# Mutating a nanobody against a RidA family protein

An arginine stood out at this site on the target, a RidA family protein from Actinomycetes. Its long, charged side chain rose from a strand beside a patch made largely of alanines and glycines.

Target sequence: MSQGVRSGPWLFTSGQGPLDPATGEMPADFGAQARQALTNVEAVVAAAGGDRRSITRCTCYLADRTHFAEFNRVYREFFTDCSPLPARTTVVVRPVREGVLVEVDAVAALG

Starting nanobody sequence: QVQLVESGGGLVQPGGSLRLSCAASGFTLSDYPMYWVRQPPGKGLEWVSGINPNGGITIYADSVEGRFTIIRDNDKKMVYLQMTSLKTEDTAVYYCAKGKRGTGGGGLDYEGQGTQVTVSS

Here is the predicted structure of the unmutated complex.
């Protein structure tokens, strides 16, 4: 499965977990995982010719509802200079990979 | 002075394969995302594929997904497009394009002169 597909002006990313693509390592801390997952989404968008401001929708998958407040802080910080913020759905799930606390996919408008 | 020189185009029958090459000079290739775009006869530019600076992320237009593969060789300053299962609608001038550095923009910064691919019976 590719990390994303571009159809005309729209990019649809696959789910991006919290694995650092440079080192292959996953942070244990939830905040660090959330930042890494969003950064990985951004990297896919950039490879398709967009940037963070191109992201119009995020679907966010959390392993535990107790992380929701921290996720919101990280998310808002990540999109600080973006207006409007992406449309968002957030749900609690059991991620497929052990140790994964967060996964994000996105839709971007690329022009 | 940025230069992108495309080659490897030609005439091929439907179902055939071609590998396009893009020789890059005048910039540090490994710092930039790279793209292939194409212009079919009588039409505007279509985005085909992109690859991030280290090559770990590749993205394709839905019309070529599964048939085309973008590859970069930063040491040799080359970008390739491996095309298989070619269709008549893949007929176009193909351009290698340099993106903008970092988290900046998705826009194309520079394009080469192109190489013609013609898919015809």
């Amino acid at each position: 499965m590719s990390q994303g597909v571009r159809s005309g002006p729209w990019l649809f990313t696959s789910g991006q977990g919290p694995l650092d693509p440079a080192t292959g390592e996953m942070p244990a801390d939830f905040g660090a995982q959330a930042r890494q997952a969003l950064t990985n989404v951004e990297a896919v968008v950039a490879a398709a010719g967009g940037d963070r401001r191109s992201i119009t929708r995020c679907t966010c998958y959390l392993a535990d509802r107790t992380h929701f407040a921290e996720f919101n802080r990280v998310y808002r910080e990540f999109f600080t200079d973006c207006s409007p913020l992406p449309a968002r759905t957030t749900v609690v799930v059991r991620p497929v990979r052990e140790g994964v606390l967060v996964e994000v996919d996105a839709v971007a408008a690329l022009g | 002075q940025v230069q992108l020189v495309e080659s490897g185009g030609g005439l091929v029958q439907p179902g055939g394969s071609l590998r396009l090459s893009c020789a890059a000079s005048g910039f540090t290739l490994s710092d930039y995302p790279m793209y292939w775009v194409r212009q079919p006869p009588g039409k505007g530019l279509e985005w085909v594929s992109g690859i991030n600076p280290n090559g770990g992320i590749t993205i394709y237009a839905d019309s070529v997904e599964g048939r085309f593969t973008i590859i970069r060789d930063n040491d040799k300053k080359m970008v390739y497009l491996q095309m298989t299962s070619l269709k008549t609608e893949d007929t176009a001038v193909y351009y290698c394009a340099k993106g903008k550095r970092g988290t900046g923009g998705g826009g194309l910064d520079y394009e080469g002169q192109g190489t013609q691919v013609t898919v015809s019976s």

Numbering runs sequentially along each chain, without an antibody scheme. All structures were computed, and every statement about binding rests on a prediction for the interface rather than a measurement.

In the starting model, the binder's W47 lay against that arginine, R6, and target A48. Binder Y60 and D62 made backbone hydrogen bonds with R6, and D62 also bonded to target S7. Binder I57 and I59 bridged target Q3 and the alanine-rich helix, while binder Y35 met the helix end. Each mutant was compared with the working design, the best sequence up to that point.

1. Y35R, in the binder's CDR1, was predicted to bind worse than the start. The tyrosine had hydrogen-bonded to the backbone of target A46 and rested against G49. Arginine can also donate hydrogen bonds, but it is charged and flexible, and may suit this small-residue surface less well than a flat ring. The mutant could not be placed with confidence, so its contacts were unknown.

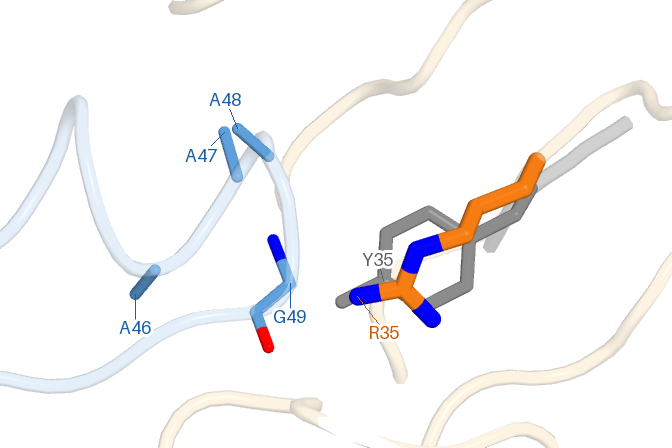
Y35R is shown with the old side chain in gray, the new one in orange and target A46, A47, A48 and G49 in blue. The close-ups each come from a single predicted structure, whose polar contacts are dashed; a bond that most other predictions lack is treated as absent in the text.

2. Y35T also ranked worse, and gave no reliable model of the complex. Threonine retained a hydroxyl group but held it much closer to the binder's backbone, probably too far away to replace the tyrosine's bond to target A46.

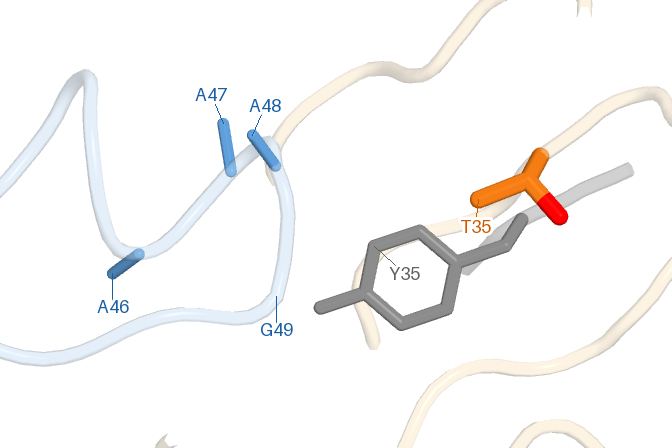
Y35T is shown with target residues A46 to G49.

3. With Y35I, the nanobody was again predicted to bind worse. Its placement was uncertain, but isoleucine has neither a hydroxyl for target A46 nor a ring to lay against G49. Hydrophobic character alone seemed insufficient here, and Y35 stayed.

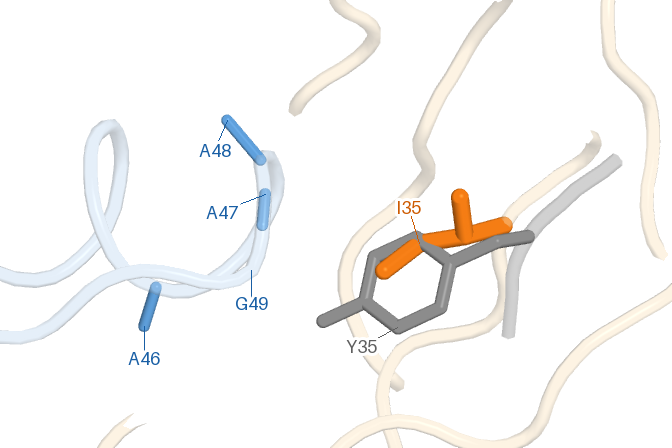
Y35I appears beside target A46, A47, A48 and G49.

4. G107L, in a glycine-rich stretch late in the binder's chain, ranked about the same as the working design. The glycine had only grazed target G49, and leucine found no lasting contact. With nothing evident to bury its added surface against, the mutation was not kept.

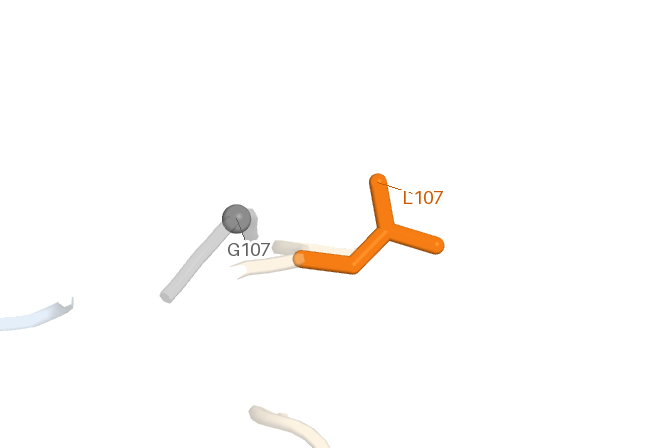
G107L is shown with no target residue near enough to draw.

5. One position earlier, G106S left predicted binding about unchanged. The glycine had brushed G49 and G50 in a target loop, whereas serine settled against G50. This closer contact brought no clear advantage, so the starting sequence remained the working design.

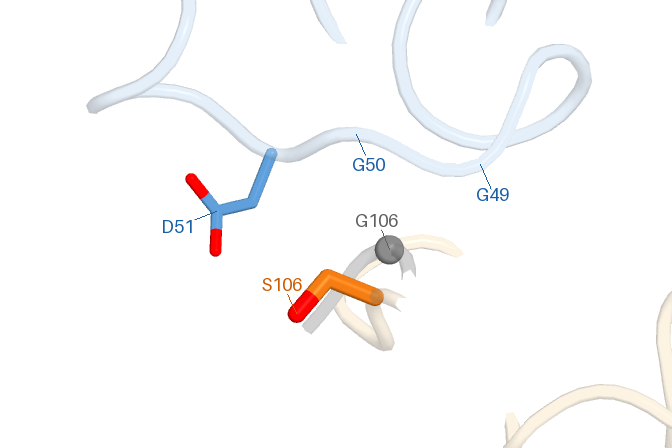
G106S appears with target G49, G50 and D51.

6. The G106Q mutant likewise ranked level with the working design and was set aside. Glutamine offered more reach and an amide capable of hydrogen bonding, yet it only skimmed target G49. The position appeared to tolerate both short and long polar side chains without rewarding either.

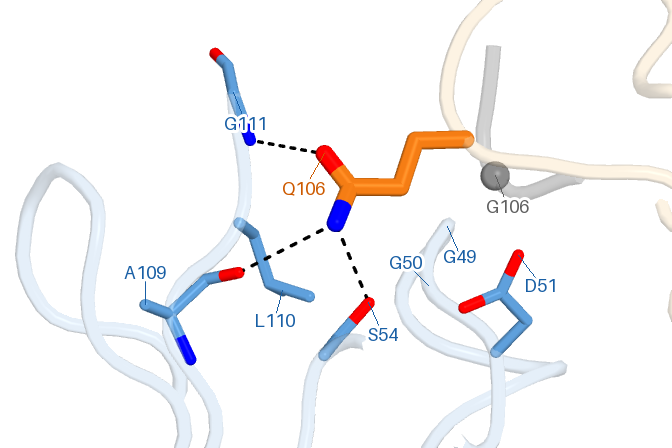
G106Q is shown with target residues including G49, G50 and D51.

7. Back in CDR1, Y35L was predicted to bind far worse. No dependable arrangement of the complex emerged. Like isoleucine, leucine could not supply the side-chain hydrogen bond to target A46 or the aromatic face against G49, which plausibly contributed to the loss. Why it fared so much more poorly was unclear.

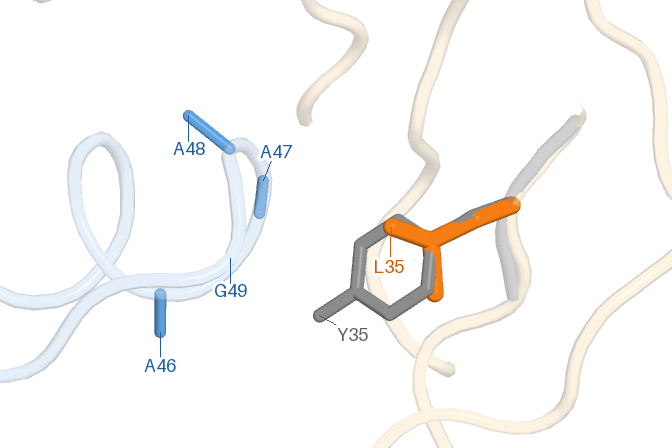
The Y35L mutant is laid onto the earlier design's pose, with target A46 to G49.

8. P33I, also in CDR1, ranked better and became the working design. Proline had made no consistent contact with the target, while isoleucine packed against A46 on the helix. A branched hydrocarbon is a natural partner for an alanine's methyl group, and this contact probably helped, though removing proline may also have freed the loop. The gain came even though the model lost the backbone bonds from binder Y60 and D62 to target R6, and the bond from D62 to target S7.

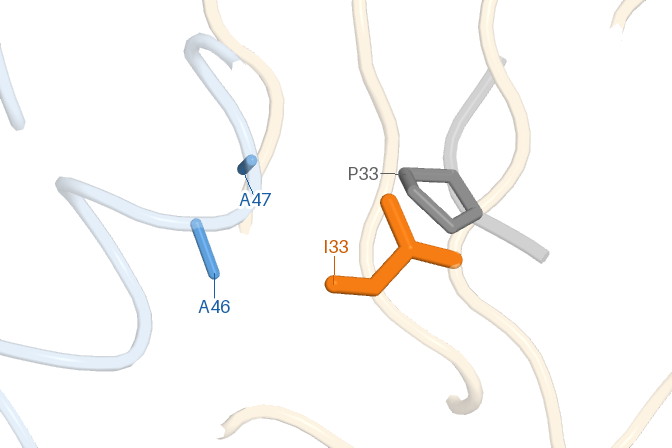
P33I appears beside target A46 and A47.

9. In CDR2, I57S ranked far worse than the new working design. Isoleucine had nestled against target Q3, A43, V44 and A47, a mostly nonpolar surface. Small, polar serine would be expected to leave much of that surface uncovered, although the mutant's position on the target was too uncertain to confirm this.

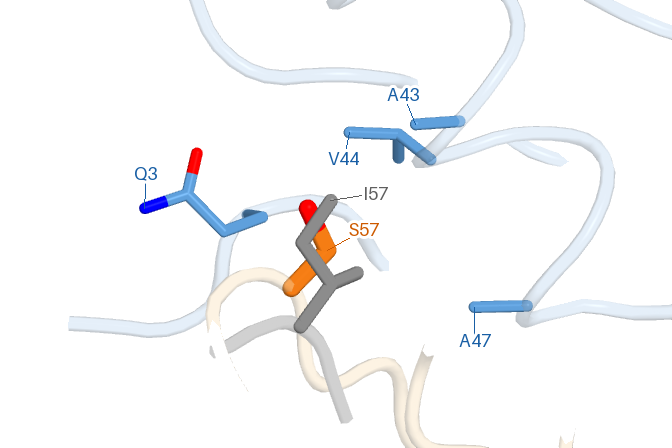
I57S is shown with target Q3, A43, V44 and A47.

10. N54L, in the same binder loop, was predicted to bind about as well as the working design. Asparagine had made glancing contact with target P21, and leucine leaned on A22 instead. This nonpolar contact lay outside the main patch and apparently added little, so N54 was retained.

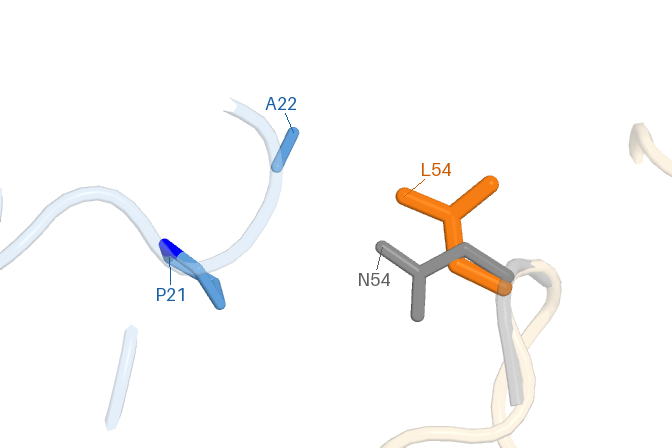
N54L appears with target P21 and A22.

11. The I57M mutant ranked worse. Methionine still met target Q3, A43 and V44, but no longer covered A47. Elsewhere, binder D62 regained its hydrogen bonds with target R6 and S7, and binder E65 gained one to target S2, without making up the difference. Taken with the serine result, this suggested that position 57 needed isoleucine's compact, branched shape as well as its hydrophobicity.

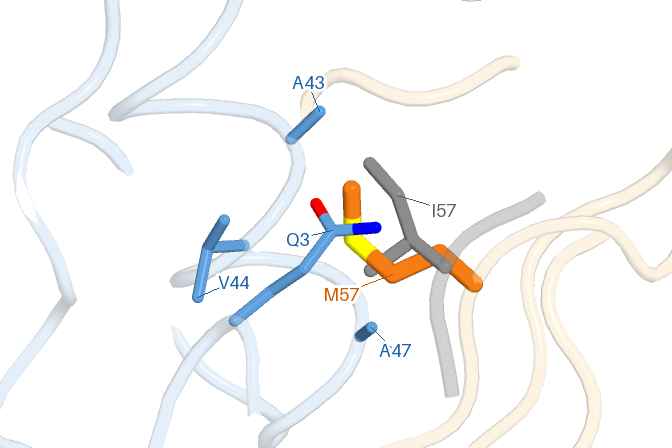
I57M is shown beside target Q3, A43, V44 and A47.

12. G105R, in the glycine-rich stretch, was predicted to bind better and joined P33I in the working design. Glycine had lightly touched target A46, G50 and D51. Arginine packed against D51, whose negative charge could favor it, although the positive target R53 was also close. Binder I59 gained contact with target Q3, and the backbone bonds from binder Y60 and D62 to target R6 returned. The benefit may therefore have come from the local contact, from better seating of the whole nanobody, or from both.

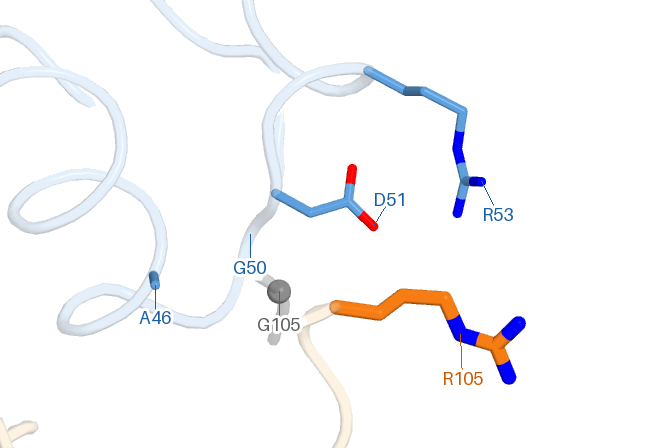
G105R appears with target A46, G50, D51 and R53.

13. R101K made no appreciable difference to the ranking and was not carried forward. Neither arginine nor lysine held a steady contact with the target from this position, just ahead of the binder's run of glycines. The swap also preserved the positive charge, so it probably changed little that the target could sense.

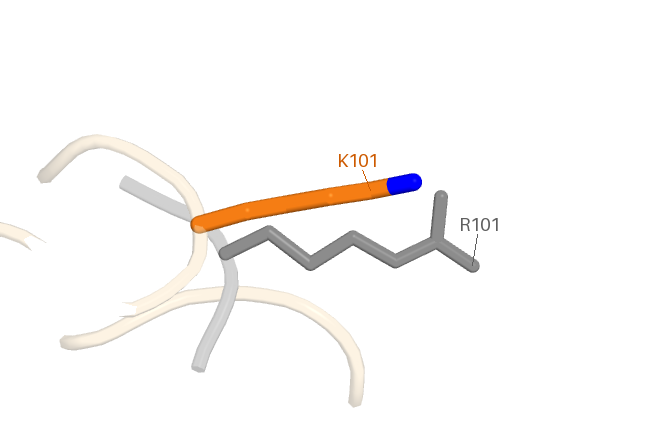
R101K is shown with no target residue within drawing distance.

14. In CDR2, G56K ranked about even with the working design. Glycine had just reached target Q3, and the mutant formed a hydrogen bond to that residue. The bond came from the lysine's backbone, however, so the long, charged side chain had no evident role of its own. G56 stayed.

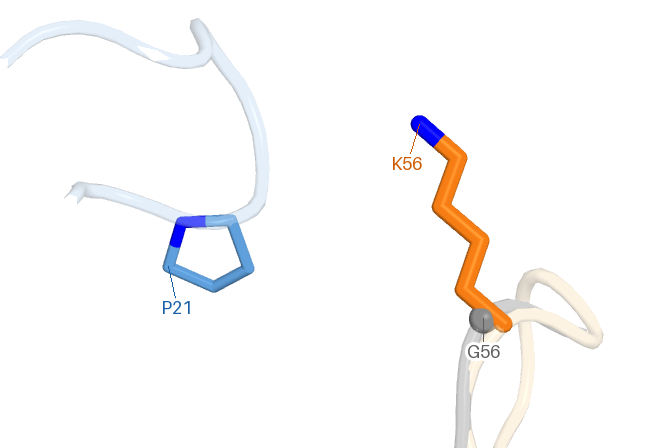
G56K appears alongside target P21.

15. Predicted binding was far worse with I59W, further along CDR2. Isoleucine had fitted among target Q3, G4, V44, A47 and A48, where the strand and helix lay side by side. Tryptophan's rigid double ring was probably too large for that space. Crowding remained an inference, since the mutant yielded no trustworthy binding geometry.

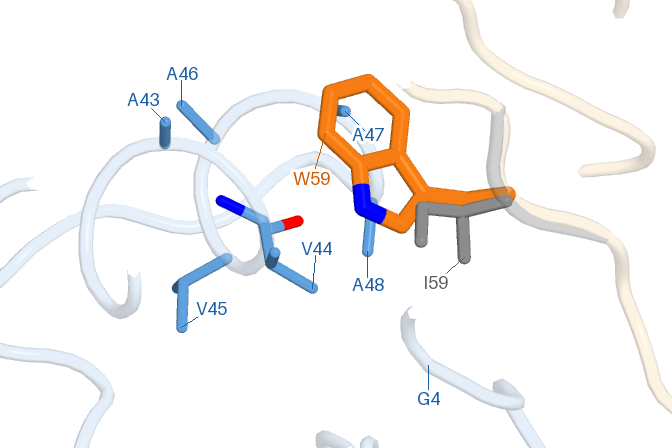
The I59W mutant is laid onto the earlier design's pose, with target G4 and A43 to A48.

16. G56N was predicted to bind much like the working design. In place of glycine's faint contact, asparagine bonded to target Q3 through its backbone and added a hydrogen bond to the backbone of target P21. Such bonds may barely repay the cost of taking polar groups out of water. The mutation was not kept.

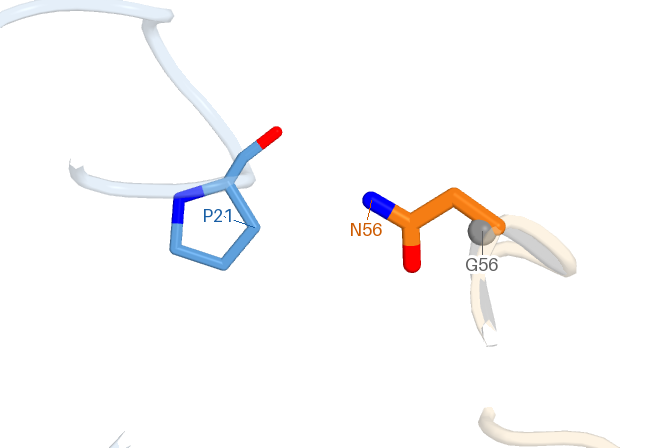
G56N is shown with target P21.

17. Y35R, now made in the design carrying I33 and R105, ranked far worse. Tyrosine had bonded to the backbone of target A46 and lain against A47 and G49, whereas arginine kept no stable contact. The hydrogen bond from binder E65 to target S2 disappeared, as did the backbone bond between binder G106 and target G50. Binder I33 picked up target A47, and binder T58 formed a backbone bond with target Q3, but these did not compensate. Tyrosine was thus preferred in both backgrounds.

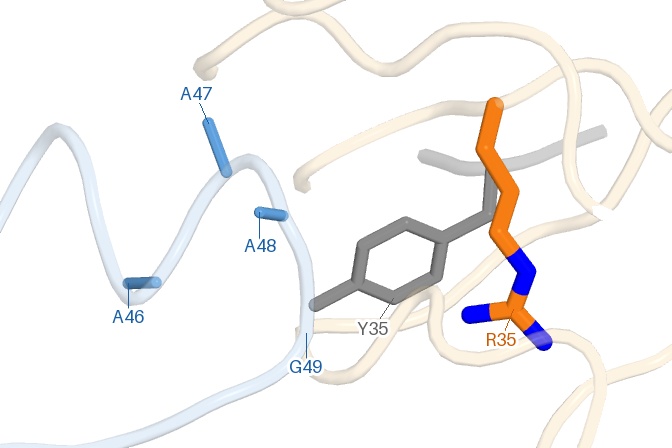
Y35R appears with target residues A46 to G49.

18. L108I, just past the binder's run of glycines, was predicted to bind far better and was kept. Neither leucine nor isoleucine maintained contact with the target, so the contacts did not explain the result. Isoleucine branches closer to the backbone and might have steadied the neighboring stretch that carried R105, but this was conjecture.

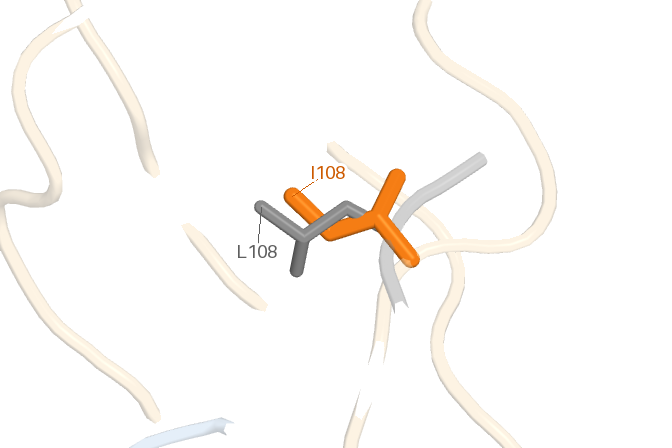
L108I is shown with no target residue close enough to include.

The best design overall combined P33I, G105R and L108I, and it ranked far better than the start, with a confidently predicted interface.

Final nanobody sequence: QVQLVESGGGLVQPGGSLRLSCAASGFTLSDYIMYWVRQPPGKGLEWVSGINPNGGITIYADSVEGRFTIIRDNDKKMVYLQMTSLKTEDTAVYYCAKGKRGTGRGGIDYEGQGTQVTVSS

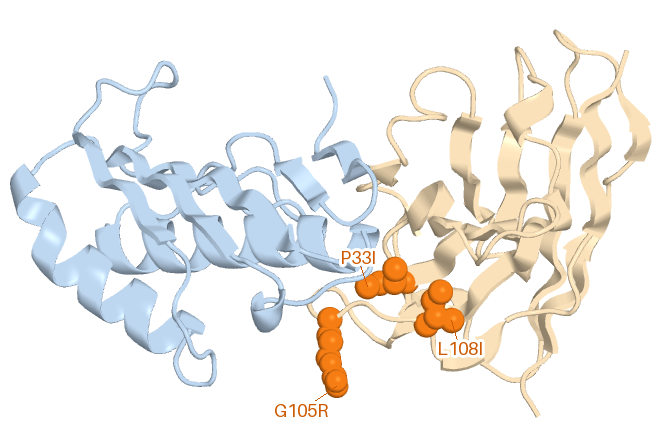
The whole final complex is shown with the target in pale blue, the binder in pale orange and the side chains that differ from the start as orange spheres.

Against this target, the predictions favored close-fitting nonpolar side chains over the alanine-rich helix. Binder I57 and I59 together covered target A43, V44, A47 and A48 along with Q3 and G4, while binder I33 covered A46. At binder position 35, tyrosine outranked every replacement tried, probably because it combined a ring against target G49 with a hydrogen bond to the A46 backbone.

Polar contacts surrounded this core in the final model. The backbones of binder G56 and T58 bonded to target Q3, those of Y60 and D62 to target R6, and that of G106 to target G50. Binder D62 and E65 also bonded to target S7 and S2, respectively, and binder W47 lay against R6 and A48, though none of these three binder residues was varied. The predictions further favored arginine at binder position 105, beside target D51, and isoleucine at 108, despite its lack of steady contact.

The changes to avoid, by the same predictions, were replacing Y35, putting a small polar or unbranched side chain at 57, and putting a bulky ring at 59. The mutations tried at binder positions 54, 56, 101, 106 and 107 were tolerated but brought no clear predicted gain, even when they added a contact or a hydrogen bond.